Student: A phenylalanine ends the chain of our target, the UPF0102 protein HP_0823 from Epsilonproteobacteria, and lies in the site chosen for a 66-residue minibinder.

The target is: MRFLNNKHREKGLKAEEEACGFLKSLGFEMVERNFFSQFGEIDIIALKKGVLHFIEVKSGENFDPIYAITPSKLKKMIKTIRCYLSQKDPNSDFCIDALIVKNGKFELLENITF

The starting binder is: MMSLDELFEKLESLGKNGFDPEEFKKYLNQFQEKAREIRQTGSGAEIKKAMDYLLRILDIMEEQLN

A model of the two together, with the target as the first chain:
């Protein structure tokens, strides 16, 4: 990473911590953050009512849920999820969510694929 | 009542034969509902098949977007 501006990096870390706080307020248990595979990464993995939520954090507004995550990104996420589940519990119930961030406010779009 | 296989075949056909976004979205919604049922009640093999189909559908959608 060729970022010379520590301010930009600090904003990313703060936003990620605020996202986790928001998710906890909705009843999620945080399982893992920034899980990497050879196919891509998952921003947040959280658990609620026995269901694993694989969450992509997105900035912006006025998202249609079906377009919240691009097909290319969804393909990478699905392959990464398969990798994660093969290591843990292949039969776990799961869904894919988009967490929309705008001006410090959060909106969770749950189960955007299924 | 369409099966997961039939829904996939319909979506694939729509992708090849003059893509109609409204009709594609209609069958995509039905596919997603069937896949959800399979995820909840299906075998590992059925779940794997549903996910493999989803990846192929995403390829079709990516071609239509760019």
């Amino acid at each position: 990473m060729r970022f010379l501006n520590n301010k930009h990096r600090e904003k990313g870390l703060k936003a990620e911590e605020e996202a986790c706080g928001f998710l906890k307020s909705l009843g999620f248990e945080m399982v893992e953050r920034n899980f990497f595979s050879q196919f891509g990464e998952i921003d947040i993995i959280a658990l609620k009512k026995g269901v694993l939520h694989f969450i992509e954090v997105k900035s912006g507004e006025n998202f249609d849920p079906i377009y919240a995550i691009t097909p290319s990104k969804l393909k990478k996420m699905i392959k990464t999820i398969r990798c994660y589940l093969s290591q843990k519990d292949p039969n776990s119930d799961f869904c894919i969510d988009a967490l929309i961030v705008k001006n410090g406010k959060f909106e969770l779009l749950e189960n955007i694929t299924f | 009542m369409m099966s997961l296989d039939e829904l996939f075949e319909k979506l694939e056909s729509l992708g090849k034969n003059g893509f109609d976004p409204e009709e594609f979205k209609k069958y995509l919604n039905q596919f997603q509902e069937k896949a959800r049922e399979i995820r909840q009640t299906g075998s590992g093999a059925e779940i794997k098949k549903a996910m493999d189909y989803l990846l192929r559908i995403l390829d079709i959608m990516e071609e239509q977007l760019n």

Tutor: That is target Phe114. Binder helices 2 and 3 flank it, and helix 3 also follows the target helix from Pro71 to Arg82. All structures and binding changes here are computed, not measured.

Student: Would Ala35→Gly, in binder helix 2, change binding?

Tutor: Yes, predicted binding is stronger. Alanine rests against target Phe114, while glycine only grazes it. Binder Gln32 gains contact with target Ile66, and Gln32 and Arg39 add hydrogen bonds to the target backbone, so losing the methyl may let the helix settle closer. This variant becomes the template, the design that further mutations build on.

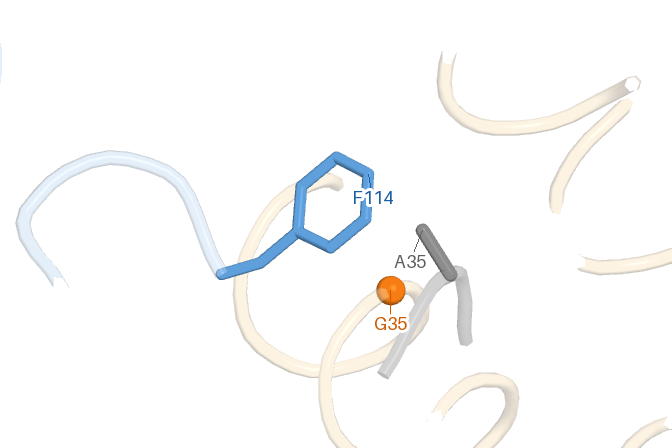
Ala35→Gly beside target Phe114, with the old side chain gray, the new orange and the target blue. Throughout, dashed lines are the polar contacts of just the one model drawn; the text follows the consensus of the predictions, so the two can differ.

Student: Is Arg39→Ser, a turn further along, good or bad news?

Tutor: Bad news for predicted binding. Arginine lies against target Phe114 and hydrogen-bonds to Asn111 and the backbone of Phe94 and Phe114. Serine, probably too short, keeps no lasting contact.

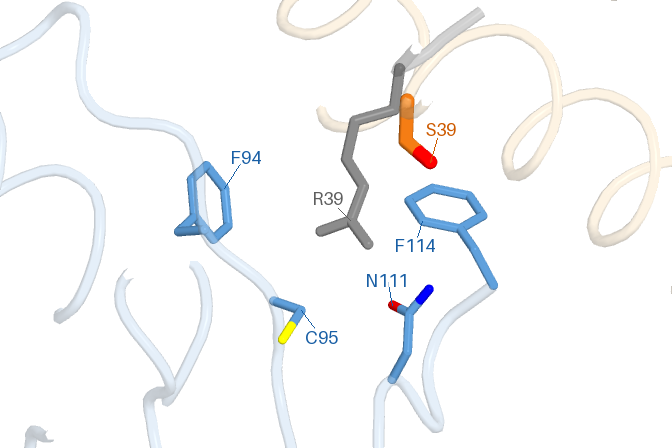
Arg39→Ser with target Phe94, Asn111 and Phe114.

Student: Does Leu54→Ala, in helix 3, strengthen the hold?

Tutor: No, modelled binding weakens. Leucine touches target Ile78, Thr113 and Phe114. Alanine reaches only Phe114, likely leaving a hydrophobic gap.

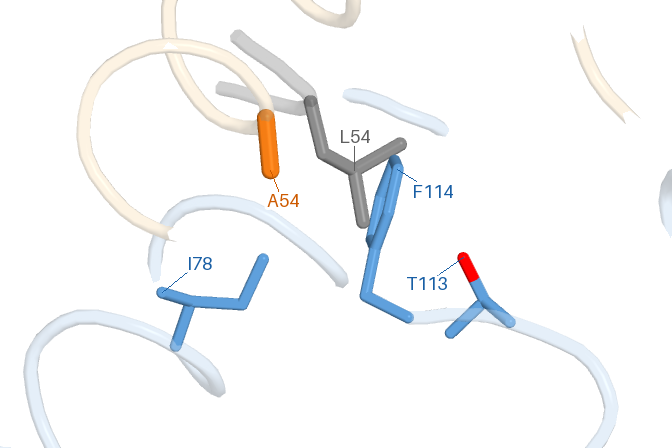
Leu54→Ala with target Ile78, Thr113 and Phe114.

Student: How does binding shift, if at all, with Glu62→Ala?

Tutor: The prediction shifts sharply downward. Late in helix 3, glutamate touches target Ser72 and forms a salt bridge with Lys75. The variant cannot be placed reliably, possibly because that charge pairing is gone.

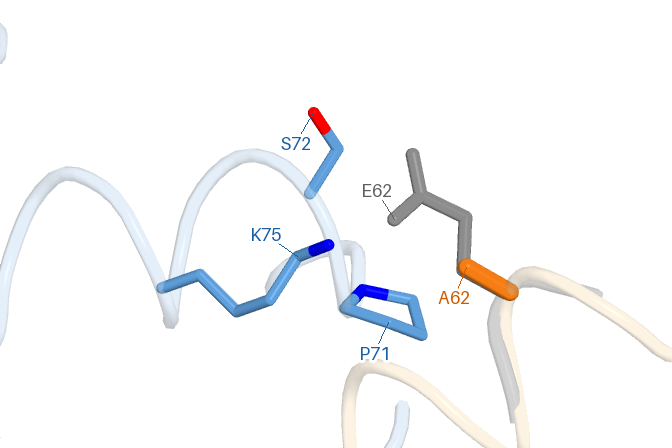
Glu62→Ala laid onto the template's pose, with target Pro71, Ser72 and Lys75.

Student: Is combining Ala50→Ile, Leu54→Ala, Leu58→Ala and Glu62→Ser a gain or a loss?

Tutor: A large predicted loss, with no dependable complex. In the template, Ala50 meets target Phe114, and Leu58 meets target Pro71, Leu74 and Lys75. Shrinking both leucines and removing the glutamate plausibly strips helix 3 of its grip, though no single mutation can be blamed.

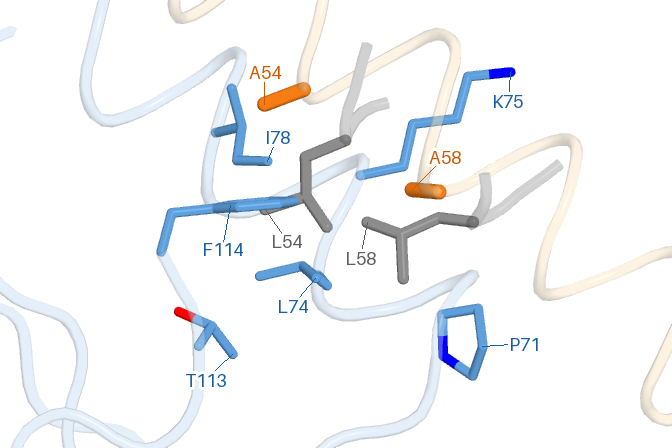
Leu58→Ala and Leu54→Ala with target Pro71, Leu74, Ile78 and Phe114.

Student: Would Phe31→Leu, Asp59→Glu, Glu62→Leu and Leu65→Tyr together alter binding?

Tutor: Yes, expected binding is far weaker, and the binder's position is uncertain. In the template, Phe31 touches target Phe114, Leu65 touches target Pro71, and both acids pair with target Lys75. Losing Glu62 again is one suspect among several.

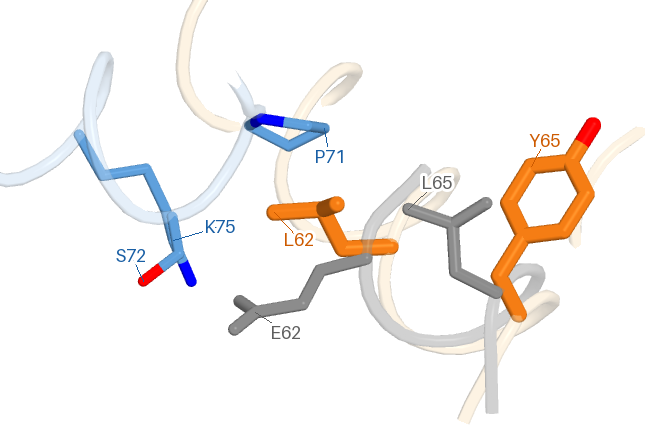
Glu62→Leu and Leu65→Tyr laid onto the template's pose, with target Pro71, Ser72 and Lys75.

Student: What is the news for Gly35→Trp?

Tutor: Very bad, by the prediction. Where glycine brushes target Phe114, tryptophan meets Phe94 and the binder shifts. Binder Lys25 loses its salt bridge to target Asp64, and binder Leu28 and Gln32 leave target Ile66. The ring seems too bulky for the original fit.

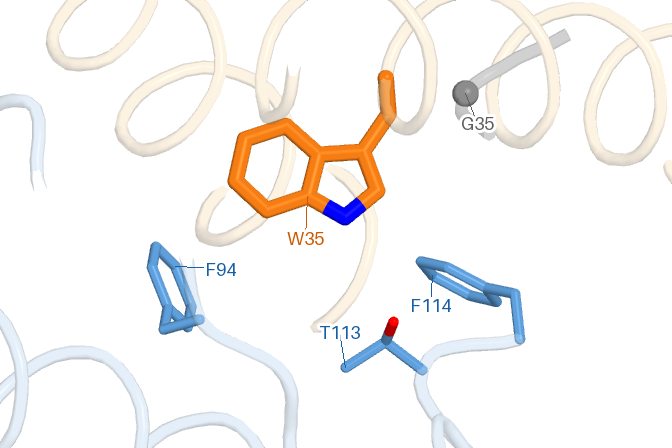
Gly35→Trp with target Phe94, Thr113 and Phe114.

Student: Does Lys48→Asp, early in helix 3, tighten the hold?

Tutor: No, computed binding stays roughly level. Lysine hardly meets target Arg82, whereas aspartate makes a salt bridge and a backbone hydrogen bond to it. Lost packing on target Ile66 and Pro71 may offset that. The template keeps lysine.

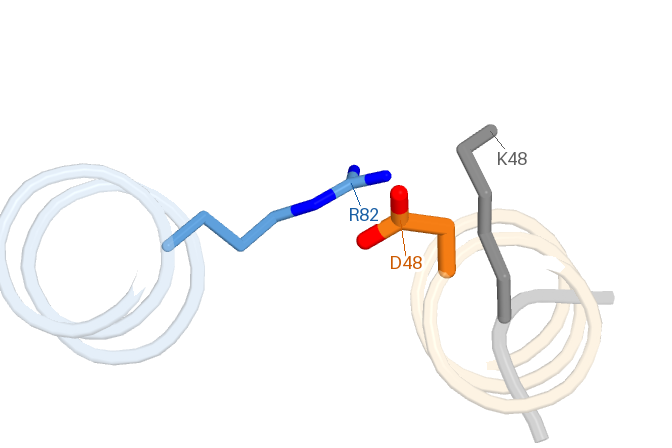
Lys48→Asp with target Arg82.

Student: Which way, if any, does Arg39→Met move binding?

Tutor: Downward, in the model. Methionine is long enough to touch target Phe94, but its nonpolar side chain cannot replace arginine's hydrogen bonds.

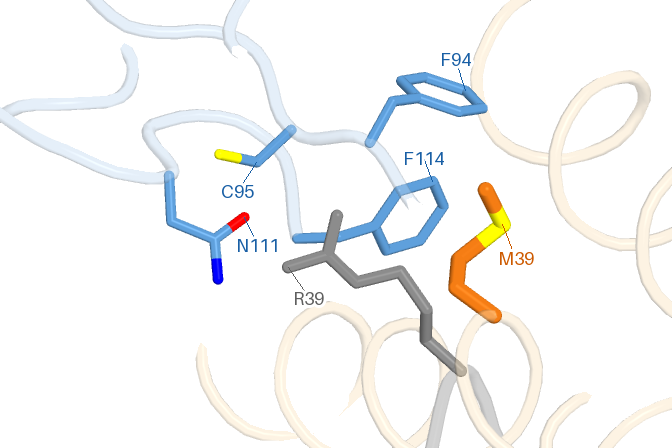
Arg39→Met with target Phe94, Asn111 and Phe114.

Student: Do Asp5→Glu, Gly35→Ala, Asp52→Glu and Leu55→Asn add up to a gain or a loss?

Tutor: A heavy predicted loss, without a trustworthy structure. Asp5, in helix 1, has no stable target contact in the template. Asp52 pairs with target Arg82, and Leu55 covers target Lys75 and Ile78. A polar residue at 55 and the restored methyl at 35 could both hurt, but their effects aren't separated.

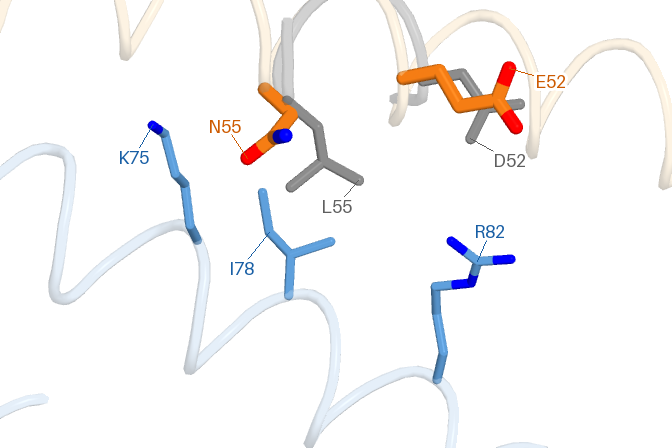
Leu55→Asn and Asp52→Glu with target Lys75, Ile78 and Arg82.

Student: Would the Leu58→Trp variant bind any differently?

Tutor: Yes, far more weakly, the prediction says, and no clear binding position emerges. Leucine nestles among target Pro71, Leu74 and Lys75, where tryptophan probably cannot fit.

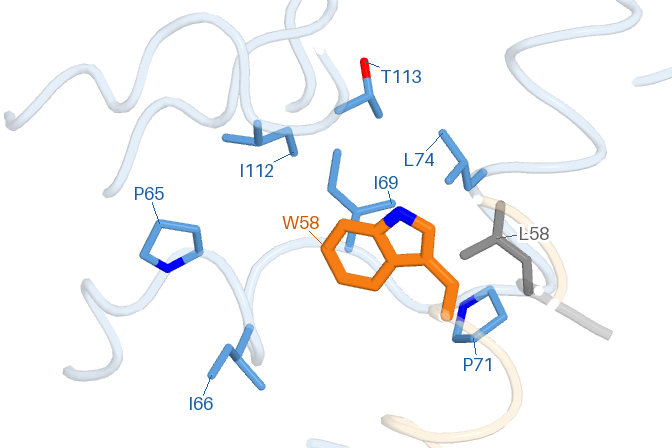
Leu58→Trp with target Ile66, Pro71, Leu74 and their neighbours.

Student: Is Arg39→Glu good or bad for binding?

Tutor: Bad, as modelled. Glutamate still touches target Phe114 but loses the hydrogen bonds, presumably because it cannot donate them to backbone oxygens.

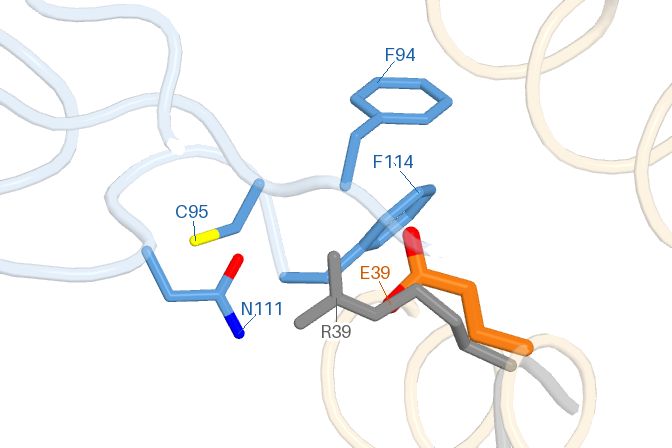
Arg39→Glu with target Phe94, Asn111 and Phe114.

Student: Does Arg39→Trp strengthen binding?

Tutor: No, predicted binding gets much weaker. There is no reliable structure to inspect, but a rigid ring may crowd the space by target Phe94 and Phe114 that flexible arginine enters.

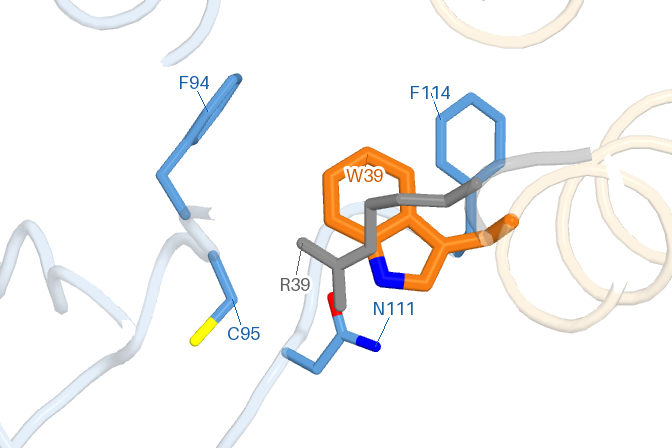
Arg39→Trp with target Phe94, Asn111 and Phe114.

Student: How does binding respond to Leu58→Asp?

Tutor: It falls steeply in the prediction, leaving the complex unresolved. Replacing leucine with a charge beside nonpolar target Pro71 and Leu74 is likely costly.

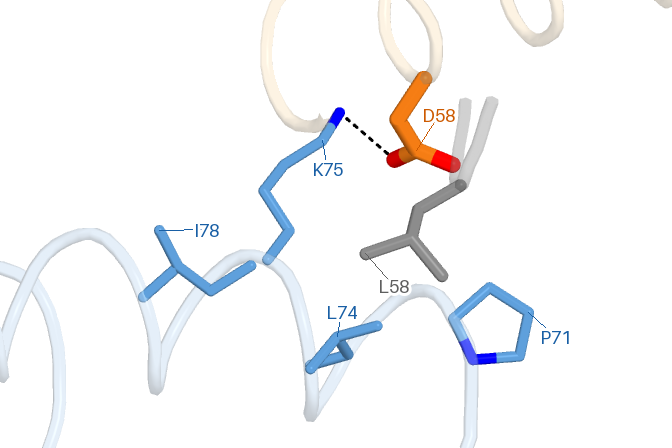
Leu58→Asp with target Pro71, Leu74, Lys75 and Ile78.

Student: Is Arg39→Lys a gain or a loss?

Tutor: A predicted gain. Lysine keeps the packing on target Phe114 and the hydrogen bonds to the Phe94 and Phe114 backbone, losing the bond to Asn111. Its compact positive tip may suit the chain's end, though the contacts don't explain why it beats arginine. Lys39 joins Gly35 in the template.

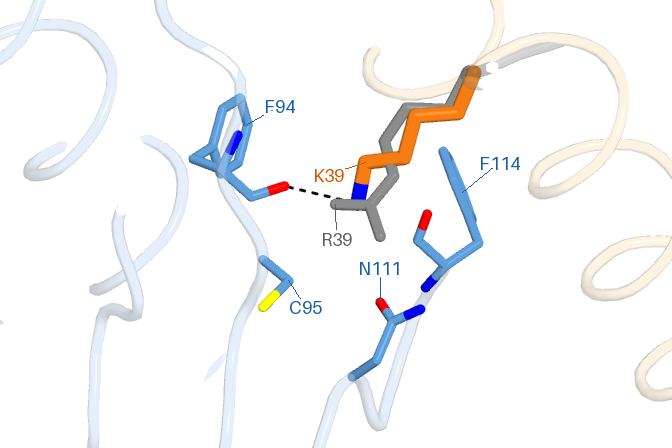
Arg39→Lys with target Phe94, Asn111 and Phe114.

Student: Would Met1→Pro, Gly44→Lys, Lys48→Asp and Leu54→Tyr together make a difference?

Tutor: Yes, computed binding is stronger. Binder position 1 makes no steady contact either way. Lys44 reaches target Pro90, which glycine does not. Asp48 removes a positive charge near target Arg82 and makes a backbone hydrogen bond to it. Tyr54 keeps leucine's target partners, Ile78, Thr113 and Phe114. Credit cannot be assigned to any one, and all four enter the template.

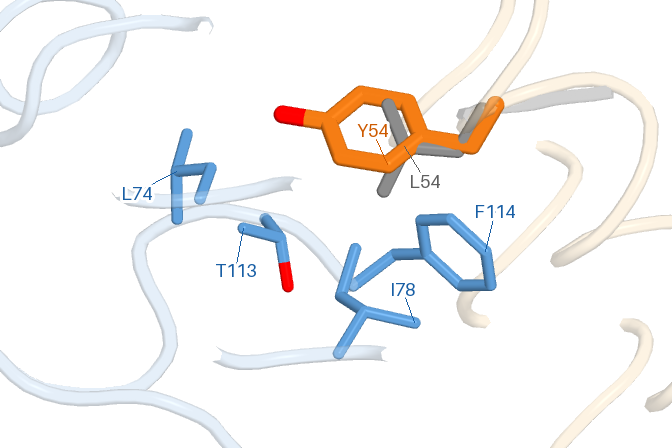
Leu54→Tyr with target Leu74, Ile78, Thr113 and Phe114.

Student: Is Ile38→Val, in helix 2, good or bad news?

Tutor: Bad news for expected binding. Neither residue steadily touches the target, and binder Asp48 even gains a salt bridge with target Arg82, so the contacts don't explain it. Ile38 stays.

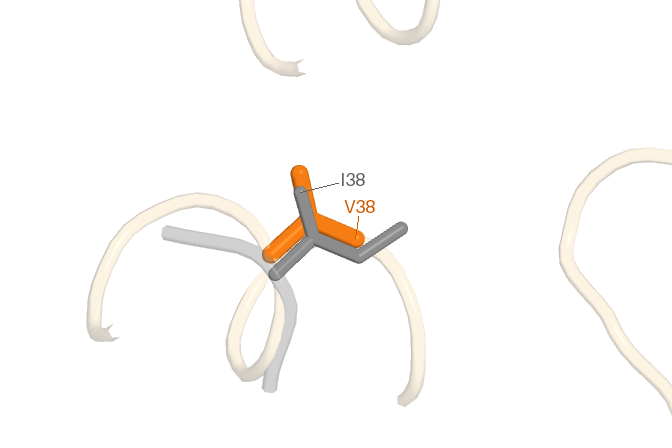
Ile38→Val, with no target residue close enough to draw.

Student: Which design is best overall?

Tutor: The template carrying Pro1, Gly35, Lys39, Lys44, Asp48 and Tyr54. It is predicted to bind far better than the start, with a confidently modelled interface.

Its sequence is: PMSLDELFEKLESLGKNGFDPEEFKKYLNQFQEKGREIKQTGSKAEIDKAMDYYLRILDIMEEQLN

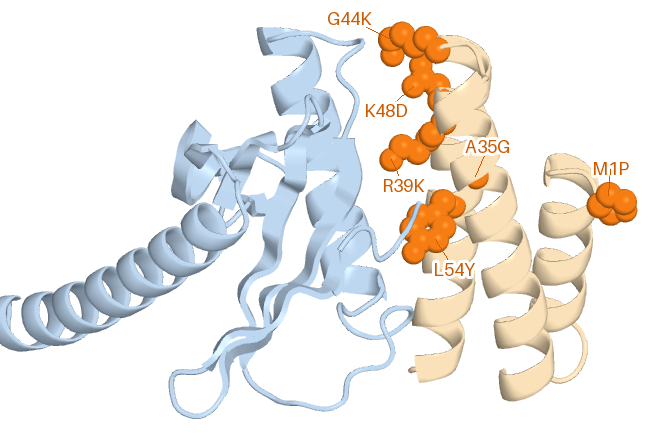
The final complex, target pale blue and binder pale orange, with side chains that differ from the start as orange spheres.

Student: So what does this target want from a binder?

Tutor: Around target Phe114, the predictions favor glycine at binder position 35 and a long, positive hydrogen-bond donor at 39, preferably lysine. Position 54 does well with a sizeable packing residue, leucine or tyrosine.

Along the target helix, they favor keeping binder Leu58 against Pro71 and Leu74, and binder Glu62 paired with Lys75. The best design also keeps hydrophobic Met51 and Leu55 on target Ile78, and acids at 52 and 59 facing target Arg82 and Lys75, though none is tested alone.

They argue against bulk at 35, short, nonpolar or acidic residues at 39, alanine at 54 or 62, tryptophan or aspartate at 58, and trimming Ile38.